The target was a YlbF family regulator from Clostridiaceae.

Target sequence: MSIGRQVVQQIINTREFMELKDAQRNLNNYPKIKQEVEVFQKKQNEIMSKSSSPQEAEQKLRSLTNEFRNLSQYPEVQKMIKAGERFNKMMQNIYKEINEGLASYLKG

Starting binder sequence: SELKKAIKAFEEFLAAKEELKQARKELGDGDPKKIRRLEDKVAILGFYAVYKQFDAVDEVKAEEANN

The predicted pose of the binder on its target:
């Protein structure tokens, strides 16, 4: 097993990942909301994959702001967004620790 | 691969968070429209980063099931 796959195995066993996955599974009980989320995610993915620059992507993403705010009014989506924020914070801390650790070895 | 796309999405989210942090330091309450626009960008990119992370996990699980 590669180092990258070992890291994935550790991440999927975290509380943050499990709560996020649970919030996504909860959407299965709300098919209309799940479909609205999937439509939004497809739109966002098309913008991110087709844009030639970050500025083009940013301009197109502004058109989705009202739609995202509407999605965020559903309690089931709020739960998923909050779990996602906790997961992203964990990932940011992991990246920071890796970068700071590597930087200390490379400064020698 | 879906892992590369997930990493890119997360890096763009982190860049947007840093941009918001710097804008808050420099502008304070002086340009609330710009701060709100950056907050929206961070939220939308954060939501996308999570979505791409799940695509990457699904790709790894599919590869393990085939081995």
């Amino acid at each position: 097993m590669s180092i990258g796959r070992q890291v994935v195995q550790q991440i999927i066993n975290t509380r943050e990942f499990m709560e996020l996955k649970d919030a996504q599974r909860n959407l299965n009980n709300y098919p209309k909301i799940k479909q609205e989320v999937e439509v939004f995610q497809k739109k966002q993915n098309e913008i991110m994959s087709k844009s030639s620059s970050p500025q083009e992507a940013e301009q197109k993403l502004r058109s989705l702001t009202n739609e995202f705010r509407n999605l965020s009014q559903y309690p089931e989506v709020q739960k998923m967004i909050k779990a996602g924020e906790r997961f992203n914070k964990m990932m940011q801390n992991i990246y920071k620790e890796i970068n700071e650790g590597l930087a200390s070895y490379l400064k020698g | 691969s879906e892992l590369k796309k997930a990493i890119k999405a997360f890096e763009e989210f982190l860049a947007a968070k840093e941009e918001l942090k710097q804008a808050r330091k420099e502008l304070g309450d002086g340009d609330p429209k710009k701060i709100r626009r950056l907050e929206d960008k961070v939220a939308i990119l954060g939501f996308y980063a999570v979505y791409k992370q799940f695509d990457a996990v699904d790709e790894v699980k599919a590869e393990e099931a085939n081995n």

Every structure and binding outcome here came from prediction, and nothing was measured.

Trial 1 mutated the binder's Phe13 to His and Ala49 to Gln. The variant underperformed in silico against the starting design, which remained the incumbent, or best design so far. In helix 1, Phe13 had packed on target Asn88, whereas His only grazed Asn88 and Gln92. In helix 2, Gln49 turned a marginal contact with Asn88 into a hydrogen bond, but binder Phe10 lost that residue. The new bond may not have repaid the lost packing.

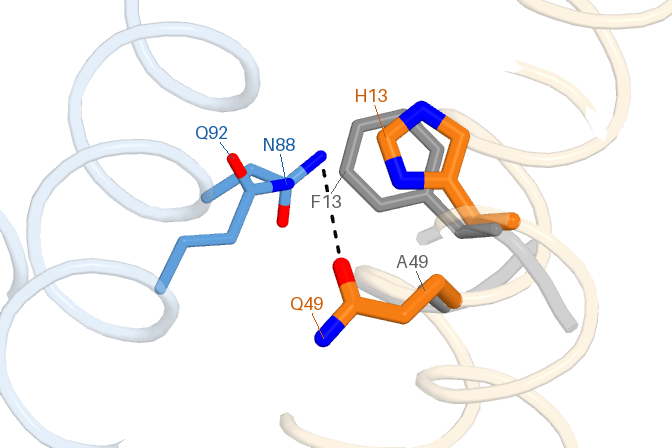
Phe13 to His and Ala49 to Gln near target Asn88 and Gln92, with old side chains gray, new ones orange and target residues blue. The close-ups each come from a single predicted structure, whose polar contacts are dashed; the text follows the consensus of the predictions, so the two can differ.

Trial 2 paired Ala49 to Gln with Phe54 to Leu, and the modelled interface deteriorated. Phe54, in helix 2, had spanned target Phe17, Leu20, Lys21 and Gln24; the smaller Leu reached only Phe17 and Leu20. Gln49 again bonded to target Asn88, while binder Phe10 and the Gly46 backbone lost their hold on it. Either mutation could have been responsible.

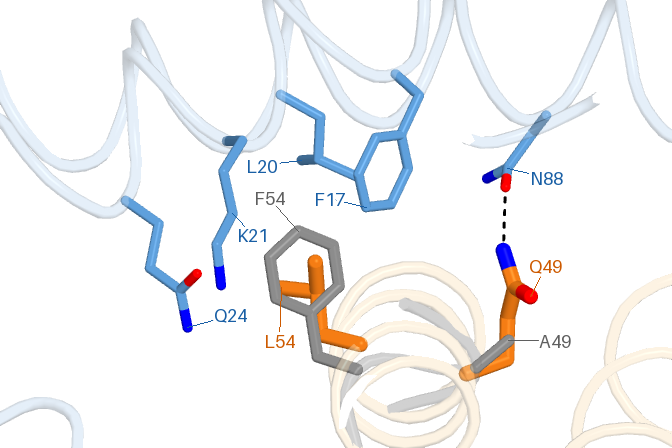
Phe54 to Leu and Ala49 to Gln, with target Phe17, Leu20, Lys21, Gln24 and Asn88.

In trial 3, Phe13 to His and Val57 to Ala had a neutral predicted effect, and neither was kept. His13 this time packed on target Asn88 as Phe had. Ala57, in helix 2, gave up the valine's contacts with target Ile12 and Phe17. Since His13 was tolerated here, suspicion for trial 1 shifted toward Gln49.

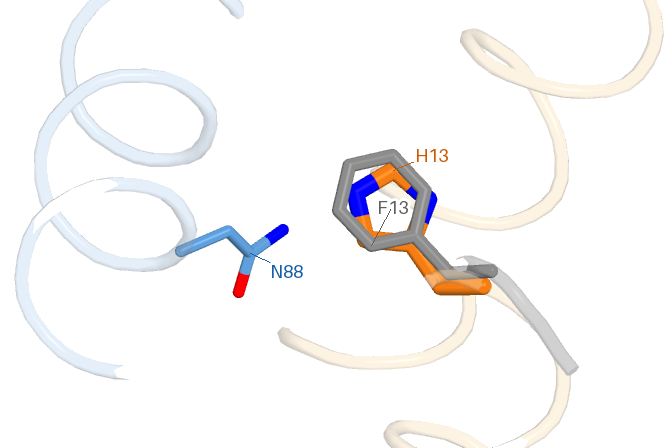
Phe13 to His beside target Asn88.

Trial 4 changed Ile7 to Met and Arg37 to Phe. The variant performed on a par with the incumbent in silico and was set aside. Either residue at position 7 merely brushed target Tyr95. Phe37 removed a like-charge pairing with target Arg62 and packed on Glu58, Arg62 and Thr65, but binder Lys41 and Ile44 lost packing nearby, possibly cancelling the benefit.

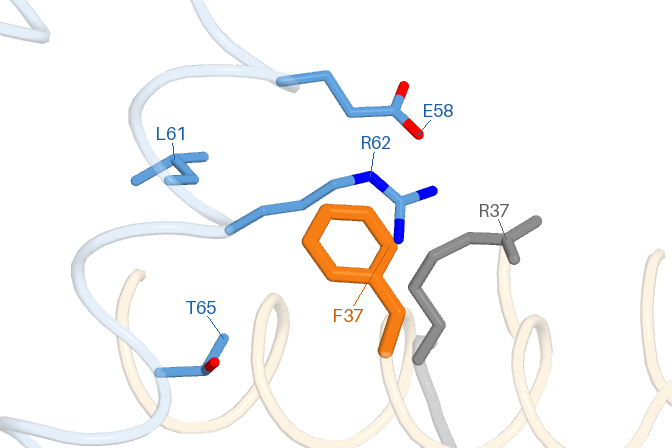
Arg37 to Phe among target Glu58, Leu61, Arg62 and Thr65.

With Leu14 to Ile and Gln53 to Phe in trial 5, the modelled interface improved. Gln53, in helix 2, had packed only on target Phe87, while Phe also reached Ile11, Ile12 and Phe17. An aromatic ring plausibly suited this hydrophobic patch better than a polar amide. In helix 1, Ile14 packed on target Tyr95 where Leu had met Gln92, so the credit could not be assigned to one mutation. Both entered the new incumbent.

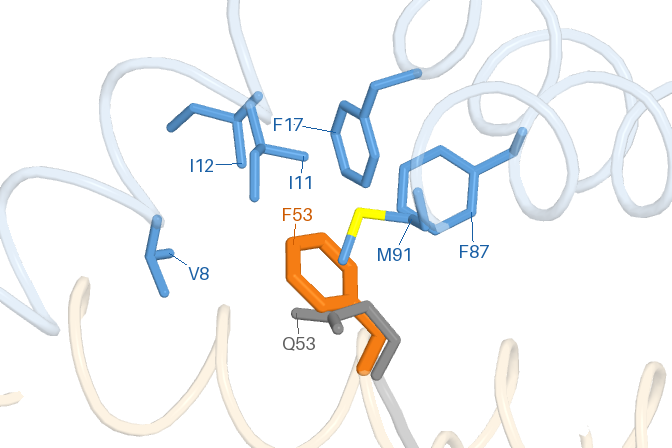
Gln53 to Phe amid target Val8, Ile11, Ile12, Phe17, Phe87 and Met91.

Trial 6 introduced Asp40 to Ser and Phe53 to Tyr, with a negative predicted effect. Ser40, in helix 2, lost the salt bridge to target Arg69 and most of the contact with Thr65. Tyr53 lay against target Phe87 and Met91, away from Ile11, Ile12 and Phe17. Its hydroxyl may have fitted poorly in such nonpolar surroundings, though the lost salt bridge was another candidate.

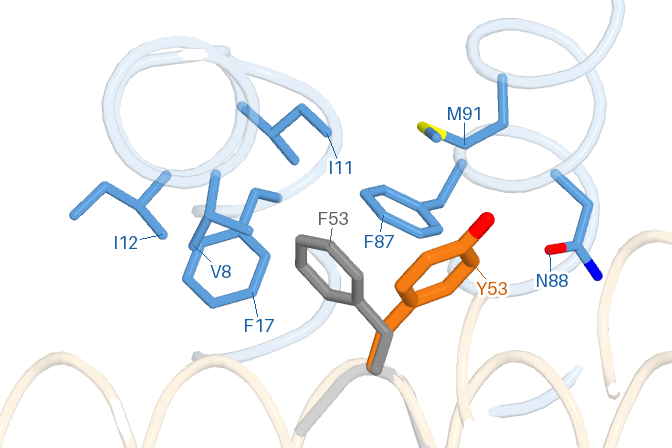
Phe53 to Tyr, with target Val8, Ile11, Ile12, Phe17, Phe87, Asn88 and Met91.

Phe13 to Gly and Val57 to Leu made up trial 7, which underperformed in silico. Leu57 added target Phe17 to the Ile12 contact that Val made in the incumbent. Gly13, having no side chain, no longer packed on target Asn88. Glycine also tends to destabilize helices, which may have compounded the loss.

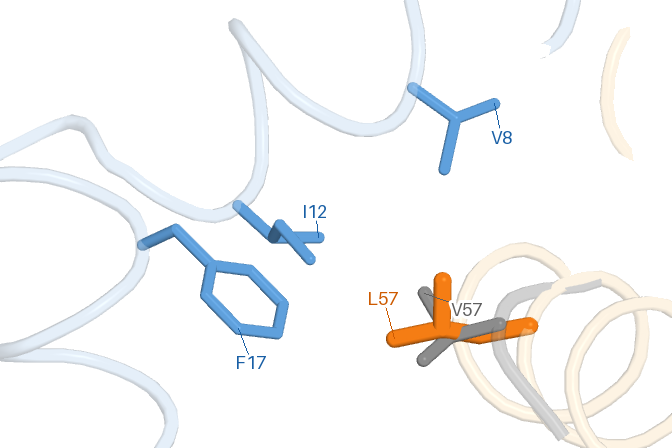
Val57 to Leu near target Val8, Ile12 and Phe17.

Trial 8 tested Arg36 to Tyr and Leu45 to His, both in helix 2. The modelled interface was essentially unchanged, and the incumbent stayed. Tyr36 removed a positive charge near target Arg69 but found no stable contact. His45 packed on target Met48 as Leu had, suggesting some tolerance for polarity there.

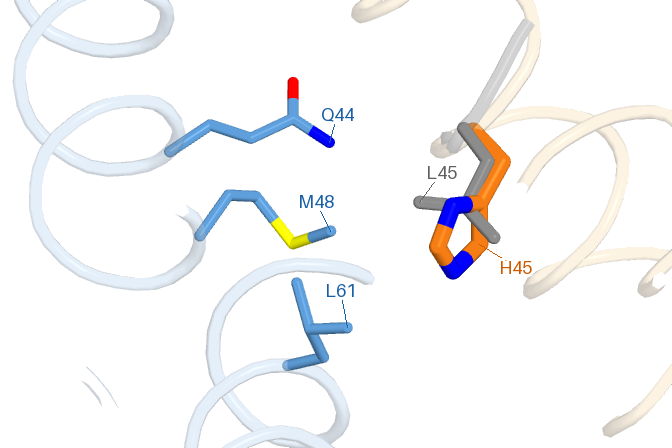
Leu45 to His beside target Gln44, Met48 and Leu61.

Trial 9 combined Phe10 to Leu with Val57 to Ala and outperformed the incumbent in silico. Leu10, in helix 1, kept target Met91 and Tyr95 but released the polar Asn88 and Gln92. Ala57 packed on both Ile12 and Phe17 of the target. Elsewhere, binder Ala43, Phe47 and Tyr51 gained target Phe68, Val37 and Met80, respectively, while some contacts with Gln41 and Asn45 disappeared. The smaller side chains may have let the binder settle toward hydrophobic surface. Ala57 had brought no gain with a different partner in trial 3, so Leu10 or the new context probably mattered. Both mutations were carried forward.

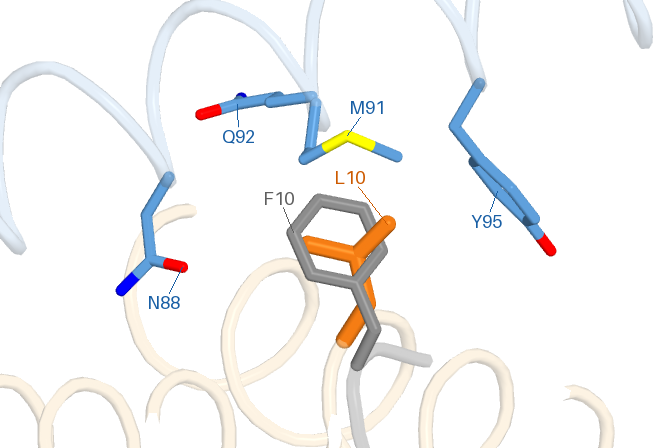
Phe10 to Leu, with target Asn88, Met91, Gln92 and Tyr95.

For trial 10, the mutations were Ile14 to Gln and Glu64 to Gln, and the predicted effect was negative. Ile14 had packed on target Gln92 and Tyr95, but Gln kept only Gln92. Gln64, near the binder's C-terminus, preserved the hydrogen bond to target Gln9. Lost hydrophobic contact with the Tyr95 ring was the more visible explanation, although removing the charge at position 64 could also have counted.

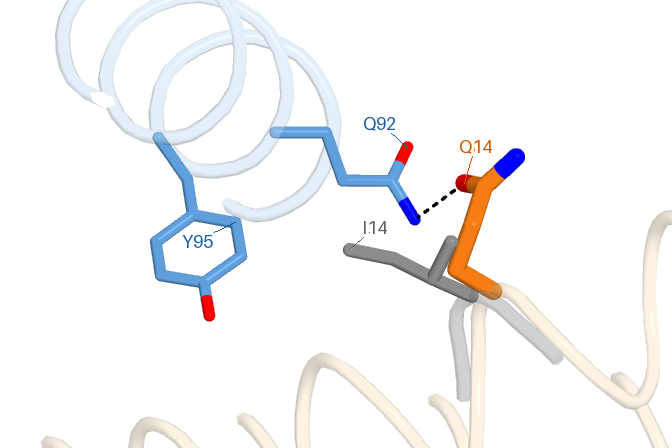
Ile14 to Gln next to target Gln92 and Tyr95.

The modelled interface deteriorated in trial 11, which changed Phe47 to Leu and Phe54 to Gln. Phe47, midway along helix 2, had nestled among target Val37, Phe40, Phe68, Met80 and Ile81; Leu retained only Phe68. Gln54 kept target Leu20 and hydrogen bonded to Gln24, but lost Phe17 and Lys21. Both sites appeared to need the breadth of a ring, though their costs were not separated.

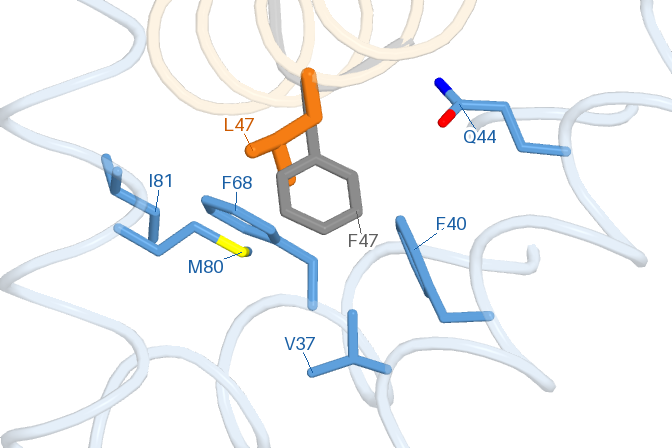
Phe47 to Leu among target Val37, Phe40, Gln44, Phe68, Met80 and Ile81.

Trial 12 brought Tyr51 to Met and Lys52 to Pro, and the variant underperformed badly in silico. Met51 kept target Gln41 but lost the tyrosine's contacts with Val37 and Met80. Pro52 gave up a hydrogen bond to target Asn45. Proline also lacks the backbone NH that a helix relies on, so it may have disrupted helix 2 in the middle of the binding surface.

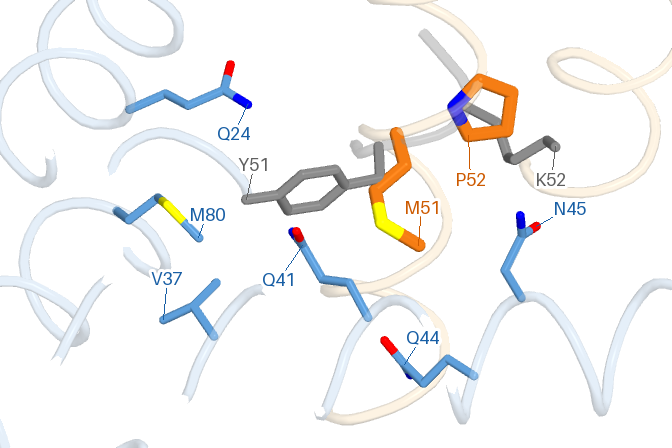
Tyr51 to Met and Lys52 to Pro, with target Gln24, Val37, Gln41, Gln44, Asn45 and Met80.

In trial 13, Glu12 to Phe and Phe53 to Val had a strongly negative predicted effect. Glu12, in helix 1, had hardly reached target Met48, whereas Phe packed on Met48, Ser52, Ser53 and Pro54. In this incumbent Phe53 lay on target Phe87 and Met91, and Val kept only Phe87. Binder Leu3, Leu10 and Val60 also lost contacts. The short, branched Val may have underfilled its site, or Phe12 may have shifted the binder.

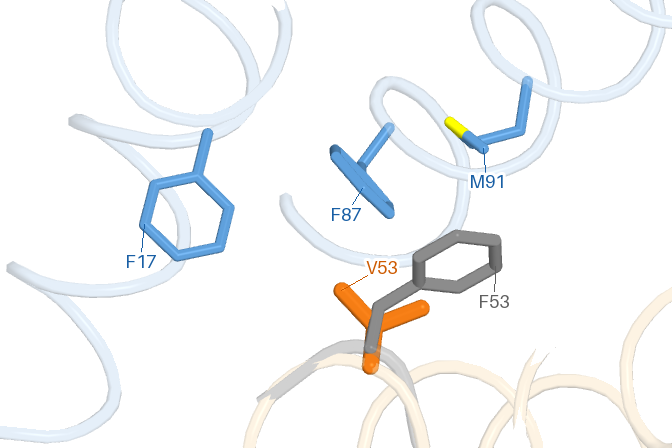
Phe53 to Val near target Phe17, Phe87 and Met91.

Trial 14 mutated Val50 to Lys and Lys61 to Met, both in helix 2. The modelled interface deteriorated sharply. Val50 had fitted against target Leu20 and Gly84, and Lys kept only Leu20. Met61 removed a like-charge pairing with target Arg25 and packed on Ile12, which looked benign. The likelier cause was a long, charged side chain in a snug, nonpolar site.

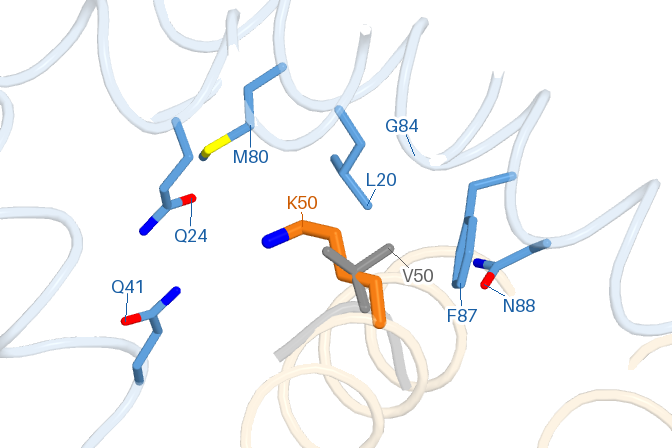
Val50 to Lys, with target Leu20, Gln24, Gln41, Met80, Gly84, Phe87 and Asn88.

Ala49 to Arg and Glu64 to Gln followed in trial 15, and the variant heavily underperformed in silico. Where Ala had scarcely met target Asn88, Arg49 bonded to it and packed on both Asn88 and Met91. Gln64 kept its bond to target Gln9 and added packing. However, binder Leu3, Ala43 and Val50 lost target Val8, Phe68 and Gly84, respectively. Bulk at position 49 may have pried the surfaces apart, as might also have happened with Gln49, though Gln64 had itself appeared in a setback.

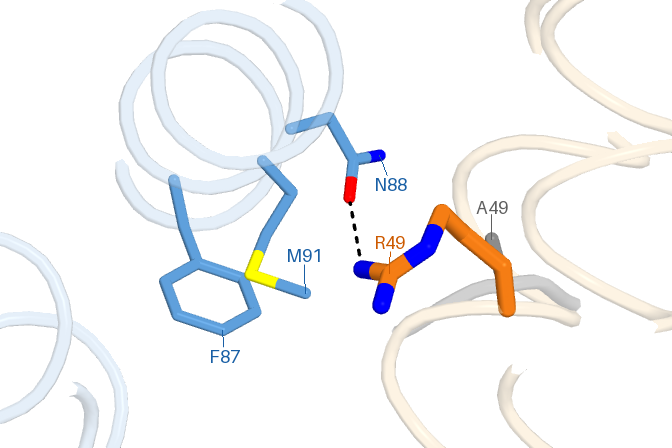
Ala49 to Arg beside target Phe87, Asn88 and Met91.

Trial 16 changed Leu10 to Met and Asp40 to Thr; the predicted effect was negative. Met10 held target Met91 but lost Tyr95, perhaps because its flexible chain fitted less well than Leu. Thr40 still packed on target Thr65 but could not form the salt bridge to Arg69. Either loss could have explained the result.

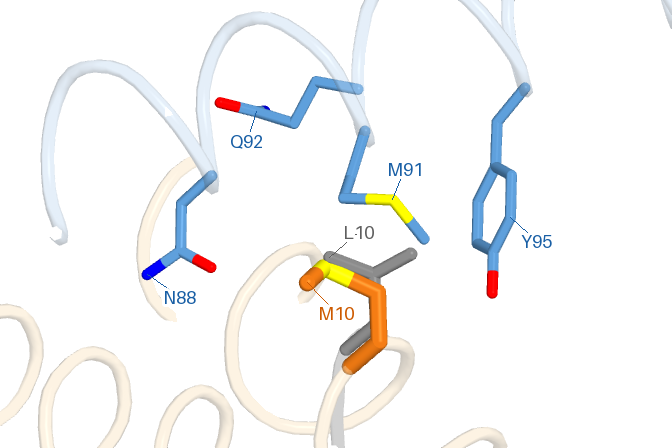
Leu10 to Met, with target Asn88, Met91, Gln92 and Tyr95.

With Arg36 to Ala and Asp40 to Ser in trial 17, the modelled interface held level, and the incumbent was retained. Ala36 no longer contacted target Arg69, and Ser40 exchanged the Arg69 salt bridge for a hydrogen bond to Thr65. Removing a repulsion and an attraction together may have balanced out. Alternatively, the bridge mattered little, which would point to Tyr53 and Met10 in trials 6 and 16.

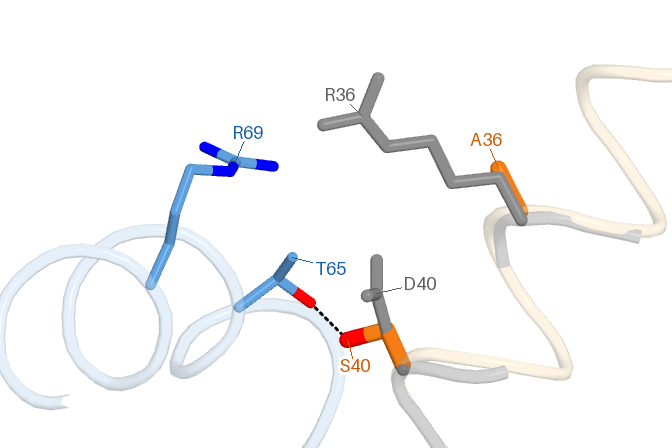
Asp40 to Ser and Arg36 to Ala near target Thr65 and Arg69.

The best design overall came from trial 9, carrying Phe10 to Leu, Leu14 to Ile, Gln53 to Phe and Val57 to Ala. It far outperformed the starting design in silico, and its interface was predicted with confidence.

Final binder sequence: SELKKAIKALEEFIAAKEELKQARKELGDGDPKKIRRLEDKVAILGFYAVYKFFDAADEVKAEEANN

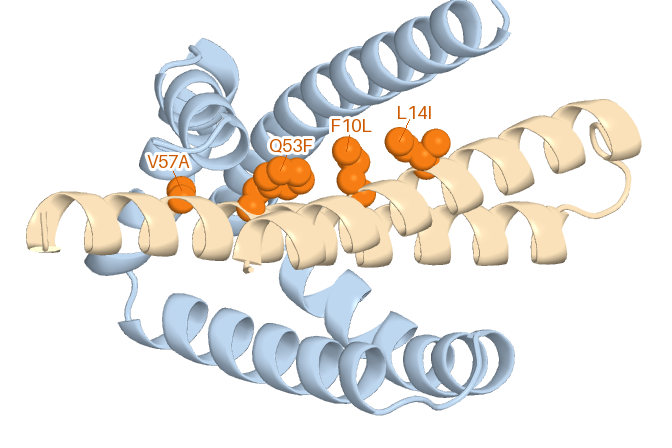
The final complex, with the target pale blue, the binder pale orange and side chains that differ from the start as orange spheres.

The predictions favored a binder that presented a row of aromatic rings on helix 2, though every inference rested on paired mutations. Binder Phe47 filled the site around target Phe40, Phe68 and Ile81, Tyr51 covered Val37 and Met80, Phe53 lay on Phe87 and Met91, and Phe54 spanned Phe17, Leu20, Lys21 and Gln24. Between the rings, the models favored compact residues: Ala49 beside target Asn88, Val50 against Gly84, and Ala57 at Ile12 and Phe17. On helix 1, they favored aliphatic Leu10 and Ile14 against target Tyr95, with a ring at position 13 against Asn88. Binder positions 36, 37 and 45 appeared more forgiving.

The changes to avoid, by these predictions, were shrinking the helix 2 rings, adding a hydroxyl at position 53, placing long polar or charged side chains at 49 or 50, and putting Gly at 13 or Pro at 52. Neither extra hydrogen bonds nor relief of like-charge pairs was enough to improve a modelled interface; the gains came with closer hydrophobic fit.